# Designing a minibinder against urease subunit beta

The target is urease subunit beta from the Terrabacteria group.

Target sequence: MGHPVRPGEVIVASGPVRSNAGRDTVTVTVENTSDHVVYVTSHYHFMEVNRRLRFDRGAAYGRRLDIPPGSGVRWMPGEVREVSLMELGGGRRVFGFQGLVDGPLSPEAKARALDRARRRGFLDTEAL

Starting binder: MAEIEVRVIFERQEDDEDGTQYVIELSARTPRGEPSVYGATRDDPERLFRELARFLLEEVLELQ

Co-folded model of the target and the binder:
């Protein structure tokens, strides 16, 4: 049908993701403002996901879904879901995605990435 | 001389507006740590090879 990926469709063990203070995670509430199903896989740089998803993109910078590798989260049209995000590890560098960073995940790059996202219509809860 | 292991993981991301992207994790296990880099590409396999080569040279060679 219209869903290209089925395995790992649900992010956590059938429940909402919980934030744990000692696990270096953050929780964001994400609204799918589009009329399409949006799927986000576990290792996508969350700040750069589909522009029609509305959430705090600053909080998502340098993070991915805190779910098992290879799984994902699906938003139905108009759906609002709360998800837990964990830091991307390693050398803290990203390439590609939507081209908002394409380099080191530095504090300087964050400001530029958020500015690019806003200008390119990536919905954010941080309003003017 | 300790072993160095390099792993490449692909995930497929599909979106009506953004199209199909292949999401990639490049990671290594070295005596000094486990560096990683994350990316996504659509139809640019040359970029994938460049980023893999860069990762190997900067993360693996430097740690040796």
């Amino acid at each position: 049908m219209g869903h290209p990926v089925r395995p790992g469709e649900v992010i956590v063990a059938s429940g909402p993701v919980r934030s744990n203070a000692g696990r270096d995670t953050v929780t964001v509430t994400v609204e799918n403002t589009s009329d399409h199903v949006v799927y986000v896989t576990s290792h996508y740089h969350f700040m750069e996901v589909n522009r029609r998803l509305r959430f705090d993109r600053g909080a998502a910078y340098g993070r991915r879904l805190d779910i098992p590798p290879g799984s994902g989260v699906r938003w139905m049209p108009g759906e609002v879901r709360e998800v837990s995000l964990m830091e991307l590890g390693g050398g803290r560098r990203v390439f590609g995605f939507q081209g908002l960073v394409d380099g080191p995940l530095s504090p300087e790059a964050k400001a530029r990435a958020l500015d690019r996202a806003r200008r390119r219509g990536f919905l954010d809860t941080e309003a003017l | 001389m300790a072993e160095i292991e390099v792993r490449v993981i692909f995930e497929r991301q599909e979106d009506d507006e953004d199209g199909t992207q292949y999401v990639i994790e490049l990671s290594a296990r070295t005596p000094r740590g486990e560096p990683s880099v994350y990316g996504a590409t659509r139809d640019d396999p040359e970029r994938l090879f460049r980023e893999l080569a860069r990762f190997l040279l900067e993360e693996v060679l430097e740690l040796q």

Every structure and binding effect described here is a computational prediction, not a measurement.

## 1. F55N

Is binding preserved, improved, or reduced following F55N?

Prediction: Greatly improved. On the binder's helix, Phe55 makes no steady contact, whereas Asn55 packs against target Phe95. The smaller side chain may fit this edge better, even though binder Arg47 loses its contacts with target Phe95 and Asp102. This mutant becomes the running best.

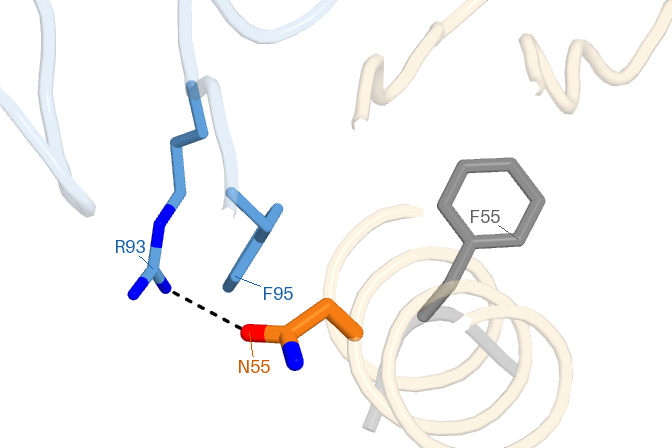
F55N beside target Arg93 and Phe95, with the old side chain gray, the new one orange and target residues blue. Each close-up shows one of several predicted models, with close polar atoms joined by dashes; some don't hold up in repeat predictions, and the text doesn't count them.

## 2. D18I + P31E

If D18I + P31E went into the binder, would the complex be more or less stable?

Prediction: About equally stable. In a binder loop, Ile18 trades the aspartate's hydrogen bond to target Gln98 for packing against Asn50 and Gln98. Position 31 makes no steady contact either way. Neither substitution is kept.

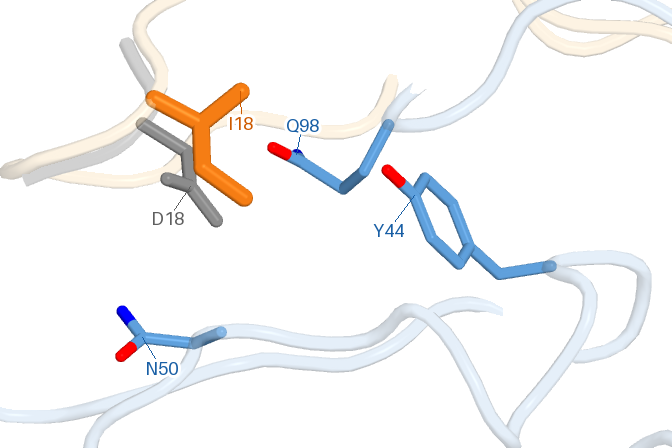
D18I with target Tyr44, Asn50 and Gln98.

## 3. R12E + D18I + E51F

What is the expected affinity change for R12E + D18I + E51F?

Prediction: An increase. Binder Phe51 lies against target Phe95 as the glutamate did, and an aromatic ring plausibly suits that neighbor better. Ile18 gives up the hydrogen bond to target Gln98, and position 12 only grazes the target. Credit cannot be divided, but all three substitutions enter the running best.

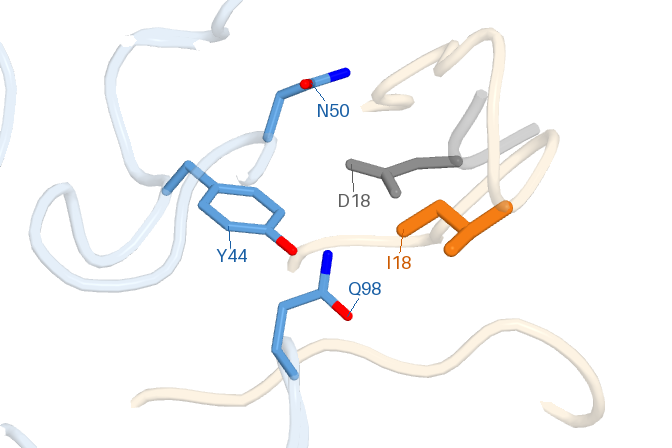
D18I near target Tyr44, Asn50 and Gln98.

## 4. S36Q + Y38L + A40F

Would you expect S36Q + Y38L + A40F to help this binder engage the target?

Prediction: No, it should hinder engagement severely. Before the change, the binder's third strand pairs with the target backbone through Tyr38 and Ala40, while Ser36 hydrogen-bonds to target Gly89 and Gly91. The mutant has no reliable modelled pose, so crowding by Phe40 is only a guess. It is discarded.

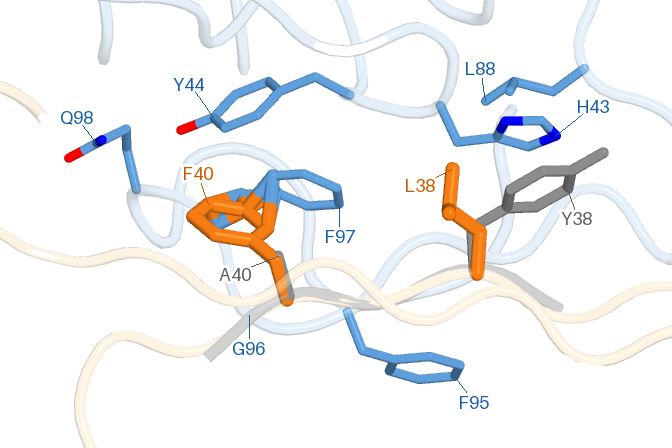
Y38L + A40F among target residues including Leu88, Phe95 and Phe97.

## 5. I18V + E34N + E58Q

What happens to binding with I18V + E34N + E58Q?

Prediction: It likely stays put. Binder loop positions 18 and 34 only brush the target, before and after. On the helix, Gln58 loses the glutamate's salt bridge to target Arg93, suggesting that this bridge is dispensable. The running best stands.

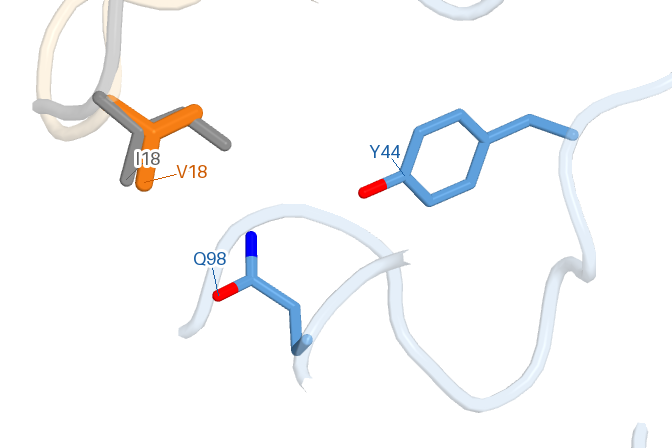
I18V with target Tyr44 and Gln98.

## 6. P31E

Does the P31E mutant lose affinity for the target?

Prediction: No, affinity is preserved. Neither proline nor glutamate at this binder loop position holds a contact with the target. The substitution is not adopted.

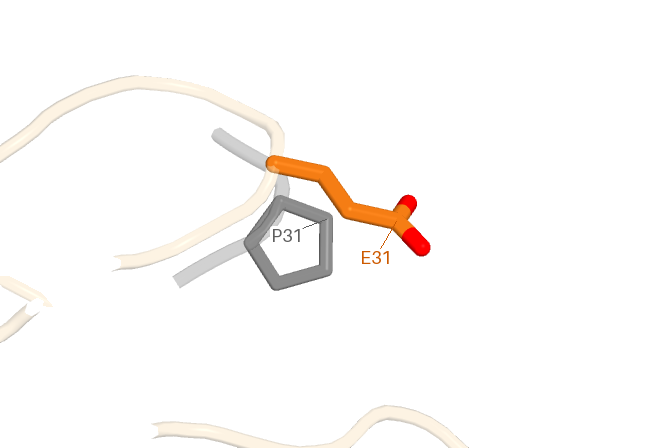
P31E, with no target residue close enough to draw.

## 7. Q13N + Y38R

Is binding preserved, improved, or reduced following Q13N + Y38R?

Prediction: Improved. Like the tyrosine, binder Arg38 packs against target Leu88 and Phe97 and hydrogen-bonds to the Gly89 backbone. It also reaches Val94, and its side chain now bonds to the Arg93 backbone, replacing a backbone-to-backbone link. Arginine's long stem and polar tip may suit this mixed surface.

In the first strand, the shorter Asn13 keeps its bonds to target Thr41 but lets go of Tyr39 and Val40. Either substitution could be responsible, and both join the running best.

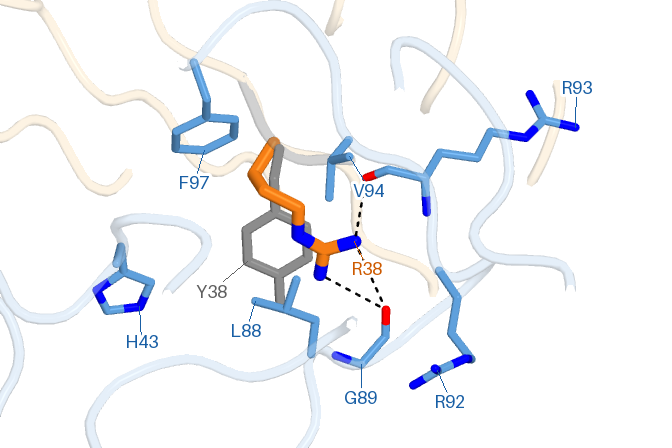
Y38R with target residues including Leu88, Gly89, Arg93, Val94 and Phe97.

## 8. E62R

With E62R in the binder, would the complex be more or less stable?

Prediction: About equally stable. Binder Glu62 hardly reaches target Arg93, and Arg62 makes no steady contact. Nearby, binder Glu59 loses its bonds to target Gly91 and Arg93 without apparent cost. The running best is unchanged.

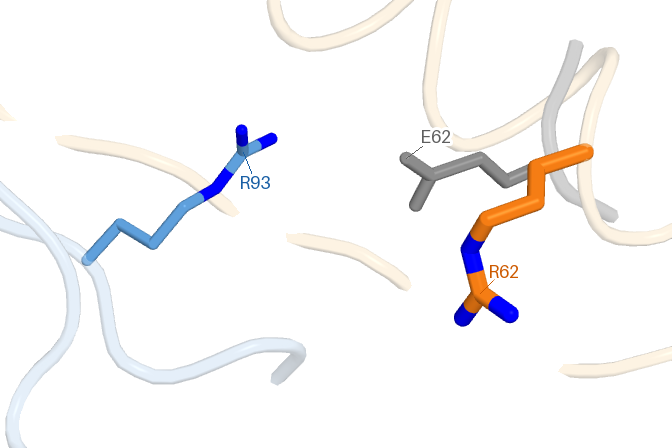
E62R near target Arg93.

## 9. Q21F + S36R + E62D

What is the expected affinity change for Q21F + S36R + E62D?

Prediction: A large decrease. In the binder's second strand, Phe21 still packs against target Tyr44 and Phe97 but cannot make the glutamine's hydrogen bonds to them. Arg36 likewise replaces serine's bonds to the target's Gly89 and Gly90 backbone with packing alone. These polar losses probably matter more than peripheral Asp62. The mutant is dropped.

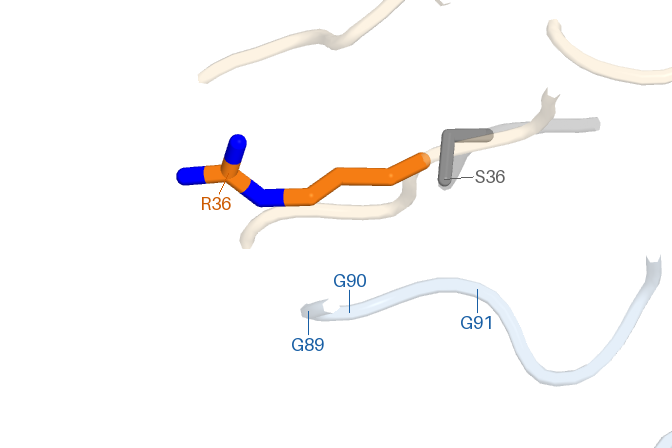
S36R beside target Gly89, Gly90 and Gly91.

## 10. E14D + D16G + E59Y

Would you expect E14D + D16G + E59Y to help the binder engage?

Prediction: No, it should hinder engagement badly. Binder Tyr59 still rests on target Arg93 but loses the glutamate's salt bridge and its bond to Gly91. Asp14 gains a backbone bond to target Tyr39, while Gly16 remains marginal and might loosen its loop. The contacts single out no cause, and nothing is kept.

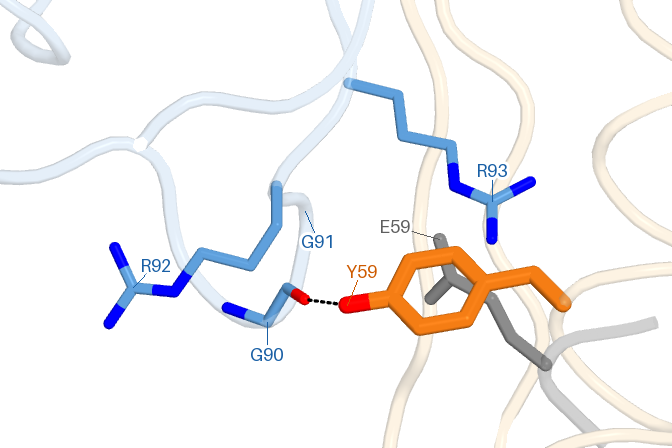
E59Y with target Gly90, Gly91, Arg92 and Arg93.

## 11. E59L + E62R

What happens to binding with E59L + E62R?

Prediction: It likely stays put. Binder Leu59 keeps only the packing on target Arg93, and Arg62 brings a like charge near it. New backbone bonds from binder positions 36 and 38 may compensate. Losing Glu59's polar contacts therefore seems insufficient to explain mutant 10. The running best stays.

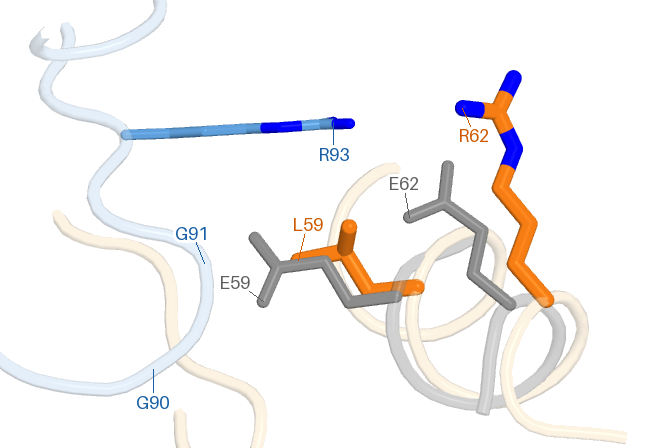
E59L + E62R near target Gly90, Gly91 and Arg93.

## 12. E17N + R38M

Does the E17N + R38M mutant lose affinity?

Prediction: Yes, much affinity is lost. In the binder's loop, Asn17 forfeits the glutamate's salt bridges to target Arg51 and Arg52. Met38 preserves strand pairing and packing on target Leu88 and Phe97, but lacks a polar tip to bond with the Gly89 backbone. Either loss could matter, and both substitutions are rejected.

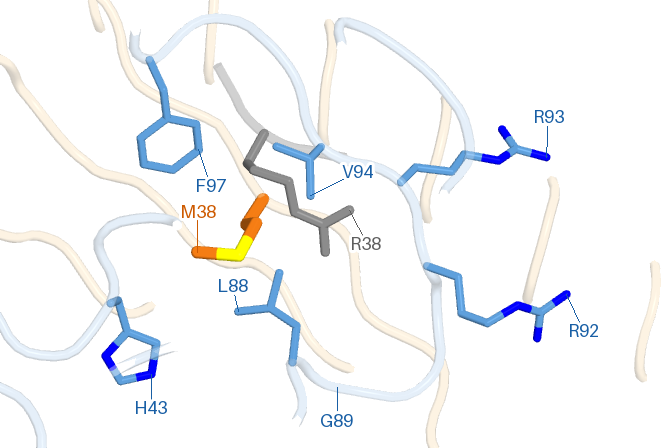
R38M with target residues including His43, Leu88, Gly89 and Phe97.

## 13. E11A + E62R

Is binding preserved, improved, or reduced following E11A + E62R?

Prediction: Reduced. From the binder's first strand, Glu11 hydrogen-bonds to target Thr41, Ser42, His43 and the Gly70 backbone. Ala11 merely touches Thr41. Because E62R alone is neutral in the predictions, the missing network is the likely cause. The running best holds.

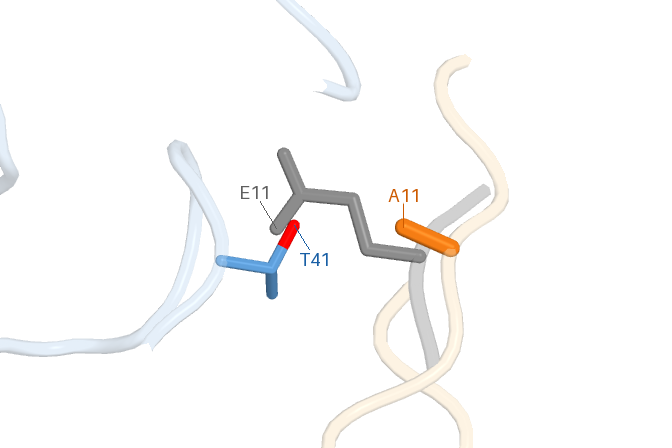
E11A beside target Thr41, with the old binder laid onto the new pose.

## 14. E14Y + R38Y

If E14Y + R38Y went into the binder, would the complex be more or less stable?

Prediction: Less stable. Binder position 14 only skims target Tyr39 either way. Restored Tyr38 retains the packing and the bond to target Gly89, but links to Arg93 only through its backbone. This fits a preference for arginine, although Tyr14 may contribute. Neither is carried forward.

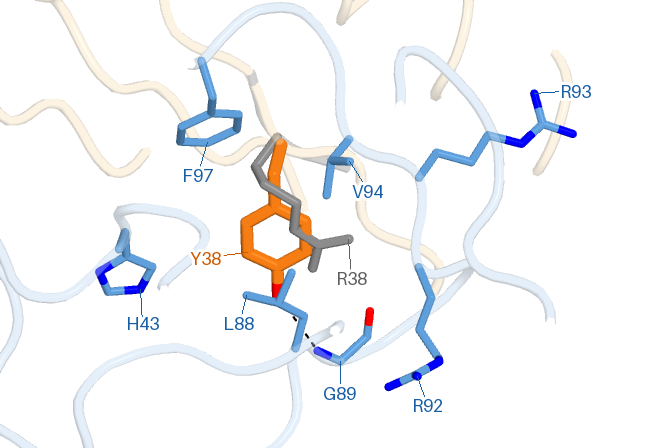
R38Y with target residues including Leu88, Gly89, Arg93 and Phe97.

## 15. D15Y + E34H + R38V

What is the expected affinity change for D15Y + E34H + R38V?

Prediction: A large decrease. Binder Val38 keeps the hydrophobic packing but cannot bond to the backbone of target Gly89 and Arg93 as arginine does. In the binder's loops, Tyr15 loses the aspartate's hydrogen bond to target Asn50, and position 34 stays marginal. Lost polar contacts again seem responsible, and the mutant is set aside.

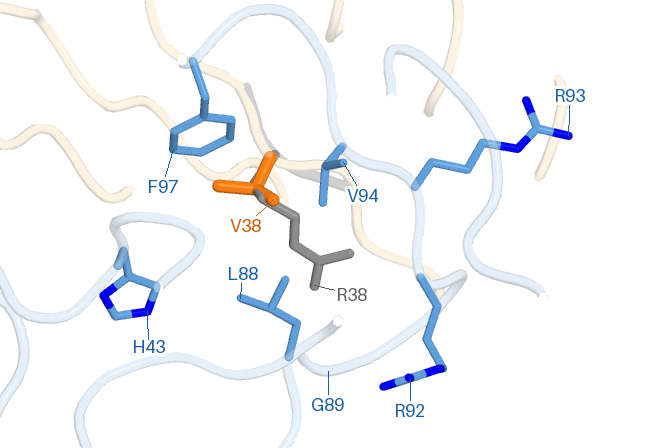
R38V with target residues including Leu88, Gly89, Val94 and Phe97.

## 16. E11Q + A40G + L52S

Would you expect E11Q + A40G + L52S to help the binder engage?

Prediction: No, it should strongly hinder engagement. No dependable pose emerges, so any explanation is speculative. Binder Gln11 removes the charge from the network around target His43, Gly40 may loosen the strand paired with target Phe95 and Phe97, and Ser52 may weaken the binder's own core. None is kept.

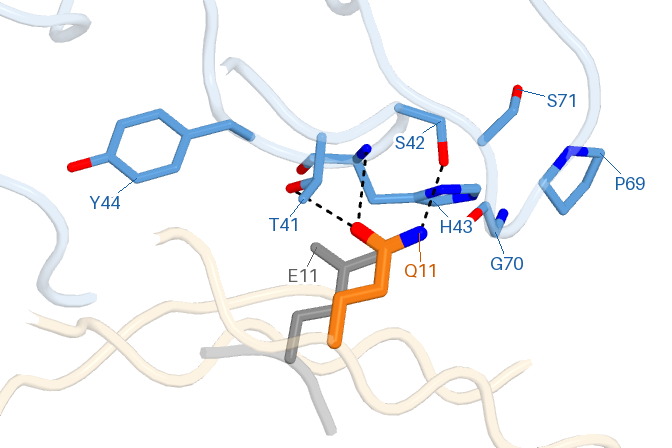
E11Q with target residues including Thr41, Ser42, His43 and Gly70.

## What this target wants from a binder

The best design overall is mutant 7, predicted to bind far better than the start. It carries R12E + Q13N + D18I + Y38R + E51F + F55N.

Final binder: MAEIEVRVIFEENEDDEIGTQYVIELSARTPRGEPSVRGATRDDPERLFRFLARNLLEEVLELQ

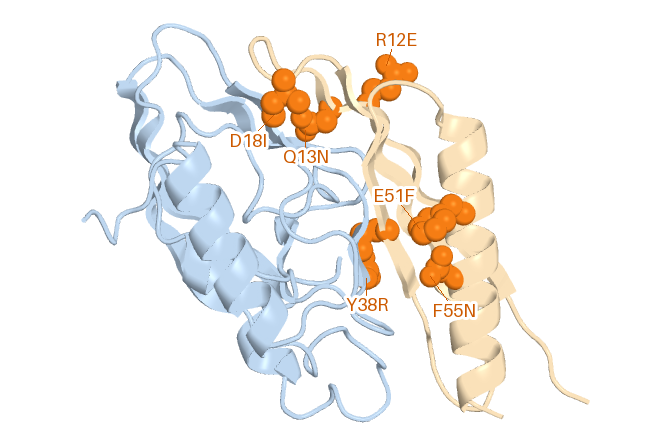
The whole final complex, target pale blue and binder pale orange, with side chains that differ from the start as orange spheres.

The predictions favor a binder strand paired with target Phe95 and Phe97, with small Ala40 and with Arg38 supplying both packing and hydrogen bonds. They also favor polar partners for the target's polar groups: Glu11 and Asn13 around Thr41, Gln21 at Tyr44, Ser36 at the glycine loop, and acidic Asp15 and Glu17 facing Asn50, Arg51 and Arg52. On the helix, Asn55 and Phe51 sit against target Phe95, and F55N is the only gain traced to a single substitution.

Binder positions 31 and 62 appear tolerant, as do the helix's salt bridges to target Arg93. The predictions argue against trading hydrogen bonds for packing alone at binder positions 11, 21, 36 and 38, or remodelling the paired strand wholesale, though most of that evidence comes from combined substitutions.